The starting design is a 122-residue nanobody that finds no well-defined position on its target, a superinfection exclusion protein. All structures and binding effects described here are computed, and none is measured.

Target sequence: MKLRVWHIPQVPMKPFIVEVGSVEEGVRMMDALADYDAFQYDNNIKPDYCNANGLQMFDESLTDQDLEDMELDDRWIDWYSECQCYDDPREYLESLKEETTAA

Starting nanobody: QVQLQESGGGLVQAGGSLRLSCTTSGFTFRLKLMSWFRQAPGEEREFVGAISLGDGNTYYADSVKGRFTISRDNAKNTFYLQMNSLKTEDTAVYYCAASYRSLPTFGAPSNWGQGTQVTVSS

This is the structural model for those sequences.
């Protein structure tokens, strides 16, 4: 499953896209990009910022009809876990830590 | 395909308030983002604001921050743009838009309503 991060430093500009190899890498990348916006602001490199980011996955199983019904121009959709229980990558990773810690 | 209908536009004096509505129908499964755009005559459509349907986070263009508020009523499949402290510069046709991805659809949403005219007089 291919994964990528999108990051917008100042809404509503075009996003910066970075492919990642895992959900954990995606979250780390999203956090780093957001922290860098704060760093630039704190060091007077830019006057403000209004960022947003998210994790996407490439779903090859979507048909052309699916794309039409969802009005998508490609098969990159918002990430969700395999069980479809989680749609927030940070909550998903925390659930894995809780299971590991409790054991 | 999701269908969108804006309403609530009209003529209002500067400093006044107006509430726009966008009702969604049809294929609403897995909608991720609802947005408002506006277009003055001879101008390109301009992003006004958005609400993420997953986490409820809102985003606003600098020109409307502190004056406009986006909210939704899931029971009625409706979302709103509350416009306060209106200025003549806010005169435009206002469009709602929907997306099945959270971002990067801010700049080019694929599905639009018909629009509702807002005119702010001095």
């Amino acid at each position: 499953m291919k994964l990528r991060v999108w990051h917008i430093p100042q809404v509503p500009m075009k996003p910066f896209i970075v492919e990642v190899g895992s959900v954990e890498e995606g979250v780390r990348m999203m956090d780093a990009l957001a922290d860098y916006d704060a760093f630039q602001y704190d060091n007077n490199i830019k006057p403000d910022y209004c960022n947003a980011n998210g994790l996407q996955m490439f779903d090859e199983s979507l048909t052309d009809q699916d794309l039409e019904d969802m009005e998508l121009d490609d098969r990159w959709i918002d990430w969700y876990s395999e069980c479809q229980c989680y749609d927030d990558p940070r909550e998903y990773l925390e659930s894995l830590k809780e299971e590991t810690t409790a054991a | 395909q999701v269908q969108l209908q804006e309403s609530g536009g009209g003529l209002v004096q500067a400093g006044g308030s107006l509430r726009l509505s966008c009702t969604t129908s049809g294929f609403t499964f897995r909608l991720k983002l609802m947005s408002w755009f506006r277009q003055a005559p001879g101008e390109e459509r301009e992003f006004v604001g958005a609400i993420s349907l997953g986490d409820g986070n809102t985003y606003y263009a600098d020109s409307v921050k502190g004056r406009f508020t986006i909210s939704r009523d899931n029971a009625k499949n409706t979302f709103y743009l509350q416009m306060n402290s209106l200025k003549t510069e806010d005169t435009a046709v206002y469009y709602c838009a929907a997306s099945y991805r959270s971002l990067p659809t801010f700049g080019a949403p694929s599905n639009w309503g018909q629009g509702t005219q807002v005119t702010v007089s001095s």

Each candidate mutates the running best, initially this nanobody, and is compared with it.

What does L103I do in the binder's CDR3 loop, where Leu103 has no reliable contacts? It is predicted to boost binding greatly and is carried forward. The nanobody now settles into place, with Ile103 against target Trp6, Ile8 and Pro15. Leucine and isoleucine are equal in size, so shape probably decides the fit to this hydrophobic patch.

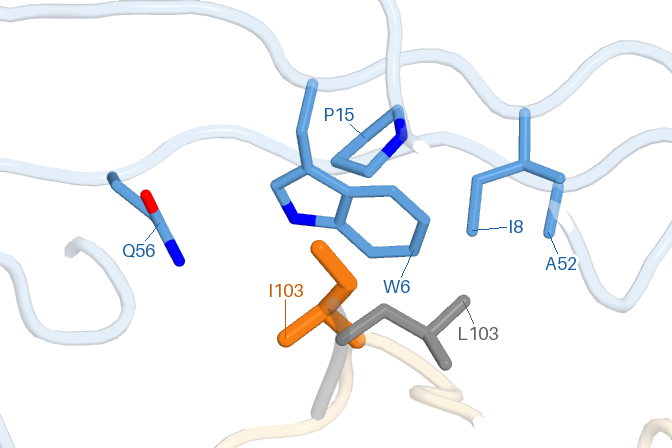
L103I near target Trp6, Ile8 and Pro15, with the old side chain gray, the new one orange and target residues blue. Throughout, dashed lines are the polar contacts of just the one model drawn; the text follows the consensus of the predictions, so the two can differ.

How does I103Y fare in that same patch? Predicted binding diminishes sharply, and no clear pose remains. Tyrosine's bulky ring may fit poorly where isoleucine sits.

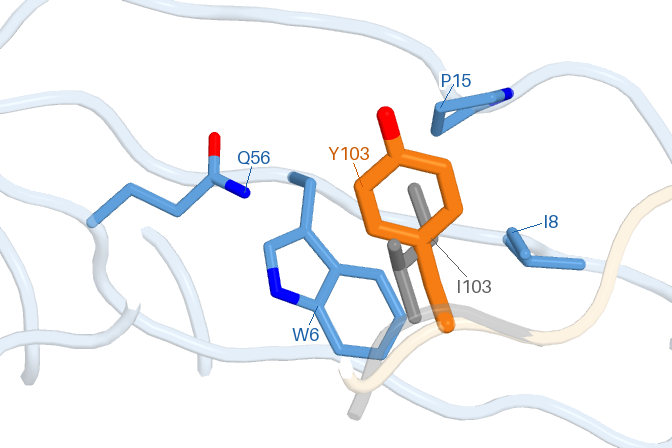
I103Y beside target Trp6, Ile8 and Pro15.

What about S102T with I103V? Binder Ser102 hydrogen-bonds to target Asp78 through both backbone and side chain, while Ile103 covers the patch. The pair is predicted to diminish binding. Thr102 keeps the bonds, but the shorter Val103 reaches only target Trp6. Binder Arg101 also loses its bond to the target's Asp74 backbone and nears the like-charged Arg4. Reduced packing is a plausible cause, though neither mutation is isolated.

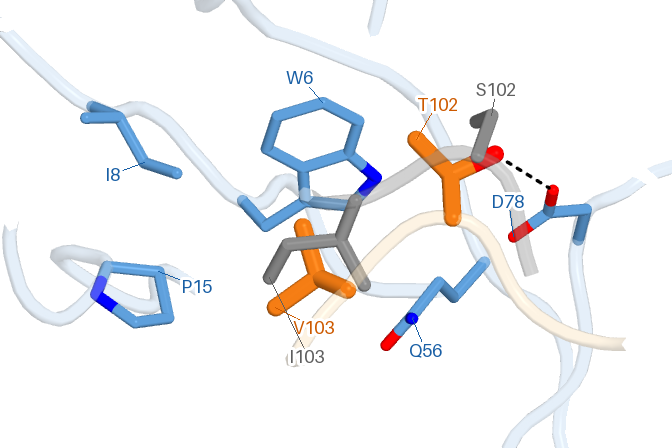
S102T and I103V with target Trp6, Ile8, Pro15 and Asp78.

Suppose S102T comes with N111D, at a CDR3 asparagine that only grazes target Glu71? This candidate is predicted to diminish binding severely and has no dependable pose. Threonine can preserve the bonds to target Asp78, so suspicion falls on the added negative charge near an acidic loop, without proof.

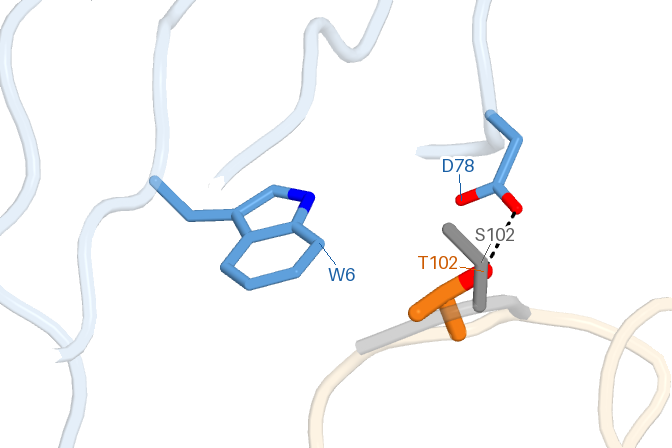
S102T beside target Trp6 and Asp78.

What happens when S102H alone replaces the serine bonded to target Asp78? Modelled binding diminishes steeply, leaving the placement uncertain. A histidine ring is probably too large for the close approach those hydrogen bonds need.

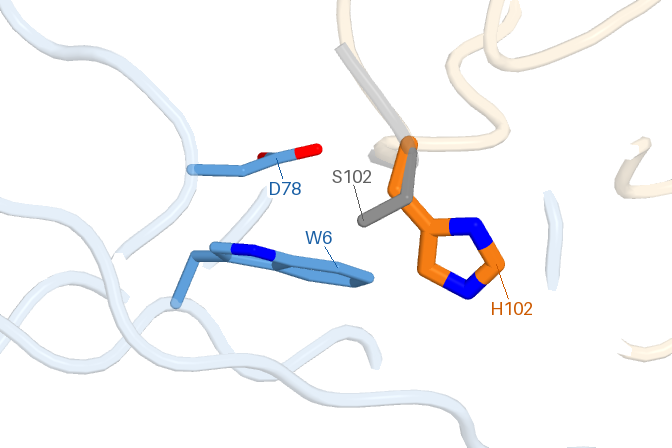
S102H beside target Trp6 and Asp78.

How does R101F compare? In CDR3, Arg101 rests on target Leu72, forms salt bridges with Asp73 and Asp74, and hydrogen-bonds to the backbone of Asp74 and Trp76. The mutation is predicted to diminish binding greatly. No settled pose emerges, plausibly because phenylalanine replaces none of those polar links.

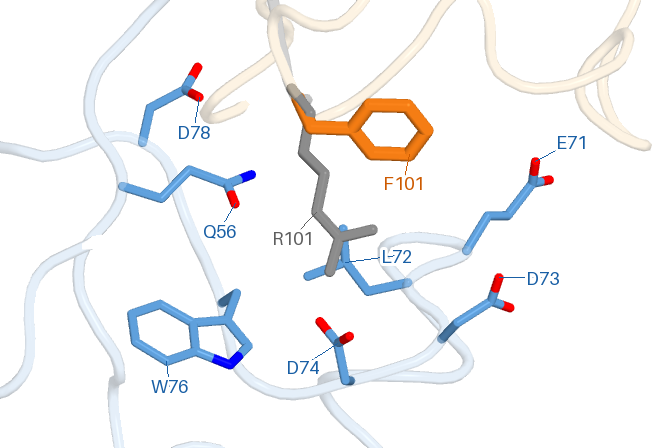
R101F among target Leu72, Asp73, Asp74 and Trp76.

What follows from Y100L, where the CDR3 tyrosine leans on target Met70? Binding is predicted to diminish. Leu100 still meets Met70, and binder Phe29 joins it, so the contacts alone do not explain the loss.

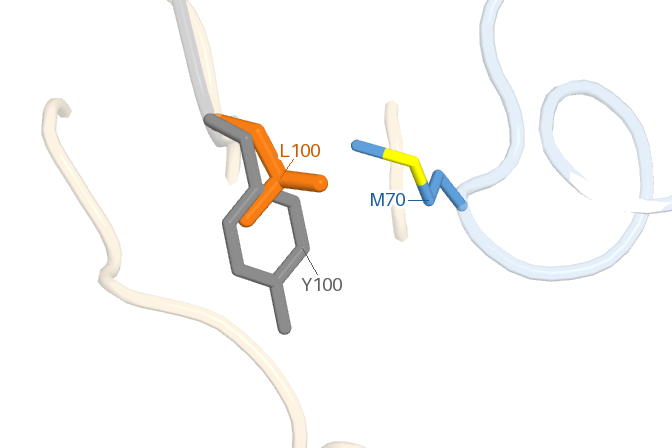
Y100L next to target Met70.

What does R101H make of arginine's links to target Asp73 and Asp74? It is predicted to diminish binding heavily, and the pose becomes unreliable. Histidine is shorter and mostly neutral, so it probably cannot sustain the salt bridges.

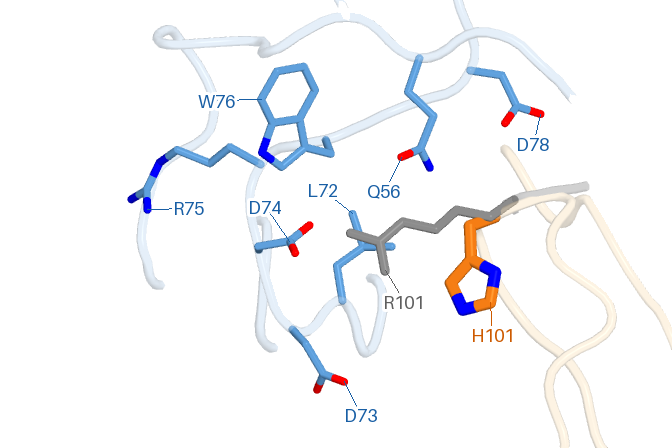
R101H among target Leu72, Asp73, Asp74 and Trp76.

And R101Y with I103N, changing the binder's contacts with both the acidic loop and the hydrophobic patch? Expected binding diminishes drastically, with no definite placement. Removing a positive charge and putting a polar amide on a nonpolar surface could each contribute.

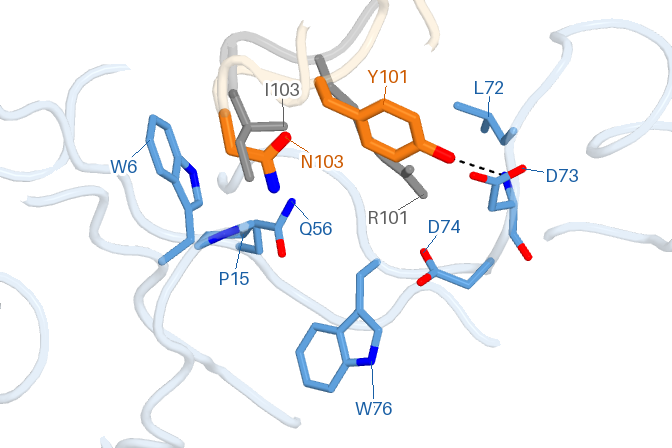
R101Y and I103N with target Trp6, Pro15, Asp73 and Asp74.

How does I103F behave where isoleucine meets target Trp6, Ile8 and Pro15? It is predicted to diminish binding strongly, and its contacts cannot be assigned. Phenylalanine lacks tyrosine's hydroxyl yet fares similarly, suggesting that the ring itself is awkward here.

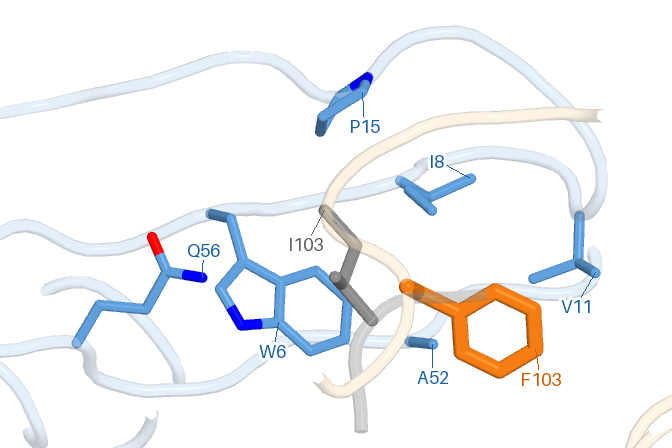
I103F beside target Trp6, Ile8 and Pro15.

What if I103Y at that patch is paired with F106W, whose CDR3 phenylalanine lies against target Pro12, Met13 and Lys14? Together they are predicted to diminish binding, though less than I103Y alone. Tyr103 touches target Trp6 and Pro15, Trp106 touches only Pro12, and binder Ser102 loses its backbone bond to Asp78. Tryptophan seems to help the loop accommodate tyrosine, but incompletely.

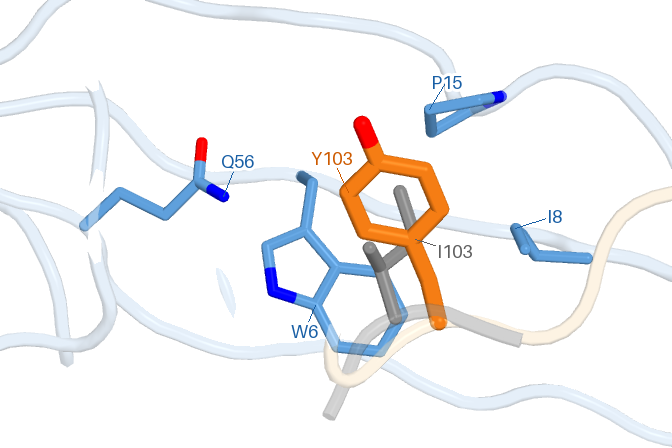
I103Y with target Trp6, Ile8, Pro15 and Gln56.

Where does R101L lead, given that arginine lies on target Leu72 while pairing with the neighboring aspartates? Computed binding diminishes greatly, and no convincing pose is found. Leucine could offer packing, but apparently not enough to offset the lost polar bonds.

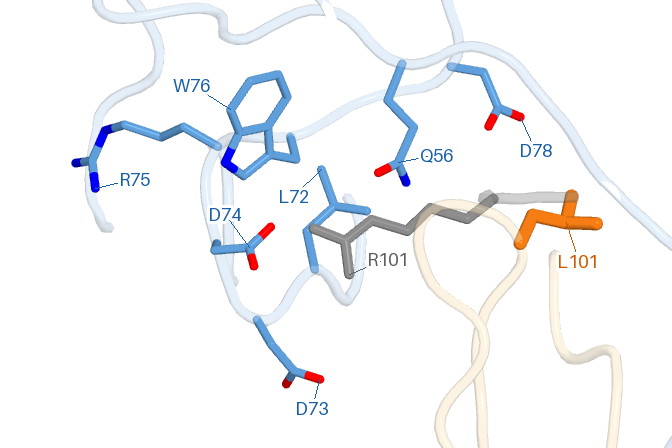
R101L among target Leu72, Asp73, Asp74 and Trp76.

What of R101P, at the same arginine on the acidic loop? The prediction is sharply diminished binding, without a clear pose. Proline removes the charge and may also distort the CDR3 backbone.

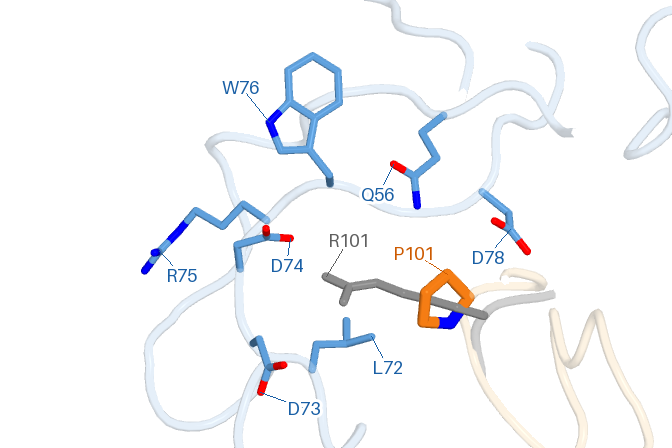
R101P among target Leu72, Asp73, Asp74 and Trp76.

How does I103P affect isoleucine's seat on the hydrophobic patch? Binding is predicted to diminish severely, and the placement is unresolved. Proline probably offers too little reach while constraining the loop.

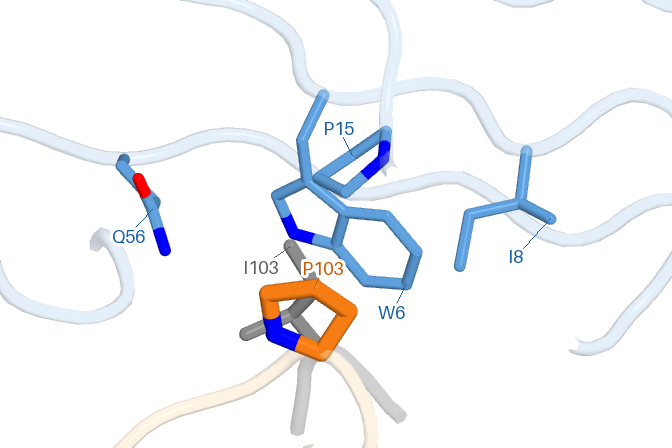
I103P beside target Trp6, Ile8 and Pro15.

What comes of P109N, at a CDR3 proline with no lasting target contact? It is predicted to boost binding and joins L103I in the running best. Asn109 hydrogen-bonds to the target's Glu71 backbone and to Asp73, and rests against Leu72. Its amide likely suits this loop by donating hydrogen bonds to an oxygen-rich surface.

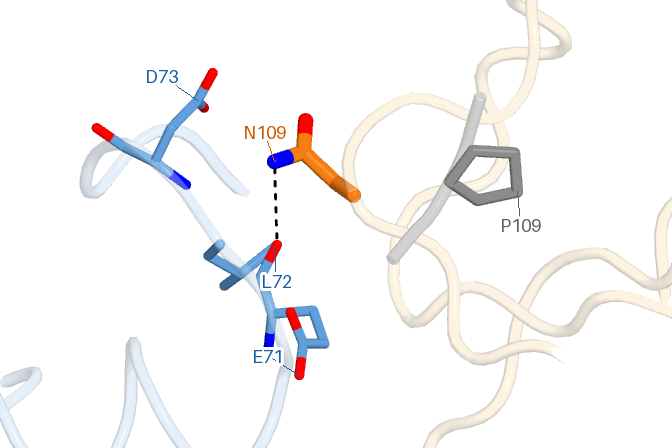
P109N with target Glu71, Leu72 and Asp73, the old binder overlaid on the new pose.

Does A108S matter, when this CDR3 alanine makes no consistent contact with the target? It is predicted to diminish binding. Ser108 gains no steady partner, while binder Ile103 loses target Ile8 and binder Asn109 loses its bond to Glu71. The effect may be indirect, through the shape of this particular loop.

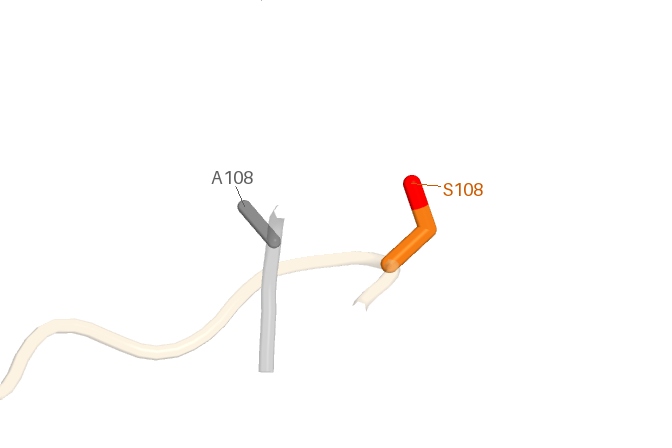
A108S, with the old binder overlaid on the new pose and no target residue near enough to draw.

What happens with K32R and R101I together? Lys32 in CDR1 only brushes target Asp78, whereas Arg101 holds the Leu72 to Trp76 stretch. The pair is predicted to boost binding, and both are carried forward. Arg32 forms salt bridges with target Asp78 and Asp87, Ile101 keeps only the Leu72 contact, and binder Ile103 slips off Ile8. Since every lone replacement of Arg101 fares badly, the new bridges may compensate for the old, but neither mutation is tested separately.

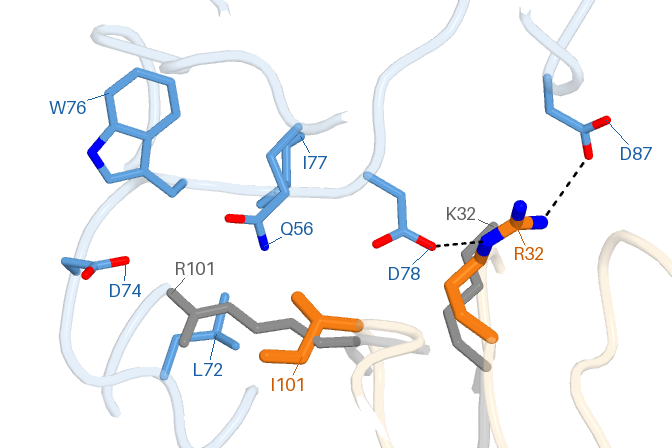
K32R and R101I with target Leu72, Asp74, Asp78 and Asp87.

How do F106M and A108S combine? Binder Phe106 now lies on target Pro12 and Met13, and Ala108 still lacks a steady partner. A boost in binding is predicted, making this the running best. Met106 touches only target Pro12 and Ser108 makes no lasting contact, so the contacts leave the gain unexplained. A108S alone was unfavorable, but in a different background, so methionine cannot take sole credit.

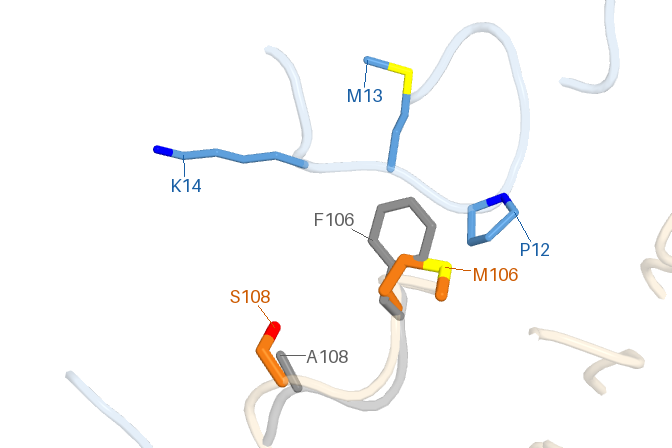
F106M and A108S with target Pro12, Met13 and Lys14.

That candidate is the best overall, carrying K32R, R101I, L103I, F106M, A108S and P109N. Together these are predicted to boost binding greatly over the start, and the modelled interface is well defined.

Final nanobody: QVQLQESGGGLVQAGGSLRLSCTTSGFTFRLRLMSWFRQAPGEEREFVGAISLGDGNTYYADSVKGRFTISRDNAKNTFYLQMNSLKTEDTAVYYCAASYISIPTMGSNSNWGQGTQVTVSS

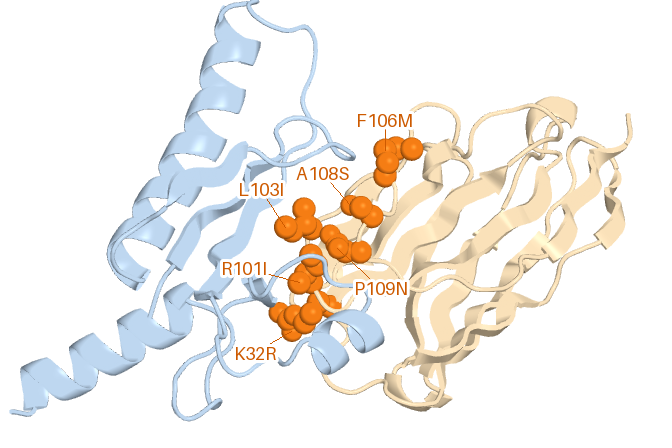
The whole final complex, with the target pale blue, the binder pale orange and side chains that differ from the start as orange spheres.

The predictions favor a binder whose CDR3 combines closely fitted hydrophobic side chains with polar bonds to the target's acidic residues. Isoleucine is the preferred residue tried at binder position 103, against target Trp6 and Pro15, while binder Pro104 covers Trp6, Ile8 and Val11. A small hydroxyl side chain at 102 suits target Asp78, tyrosine at 100 suits Met70, and asparagine at 109 suits Glu71 and Asp73. Around this core, binder Phe47, Tyr59 and Met106 cover the target's Val11 and Pro12 region.

They also favor an arginine that reaches target aspartates, either from binder position 101 or from 32 when isoleucine occupies 101. They argue against removing Arg101 without compensation, against leucine, aromatic rings or proline at 103, against histidine at 102, and tentatively against added negative charge near target Glu71. Even a position without steady contacts, such as binder 108, can shift predicted binding and is best judged together with its neighbors.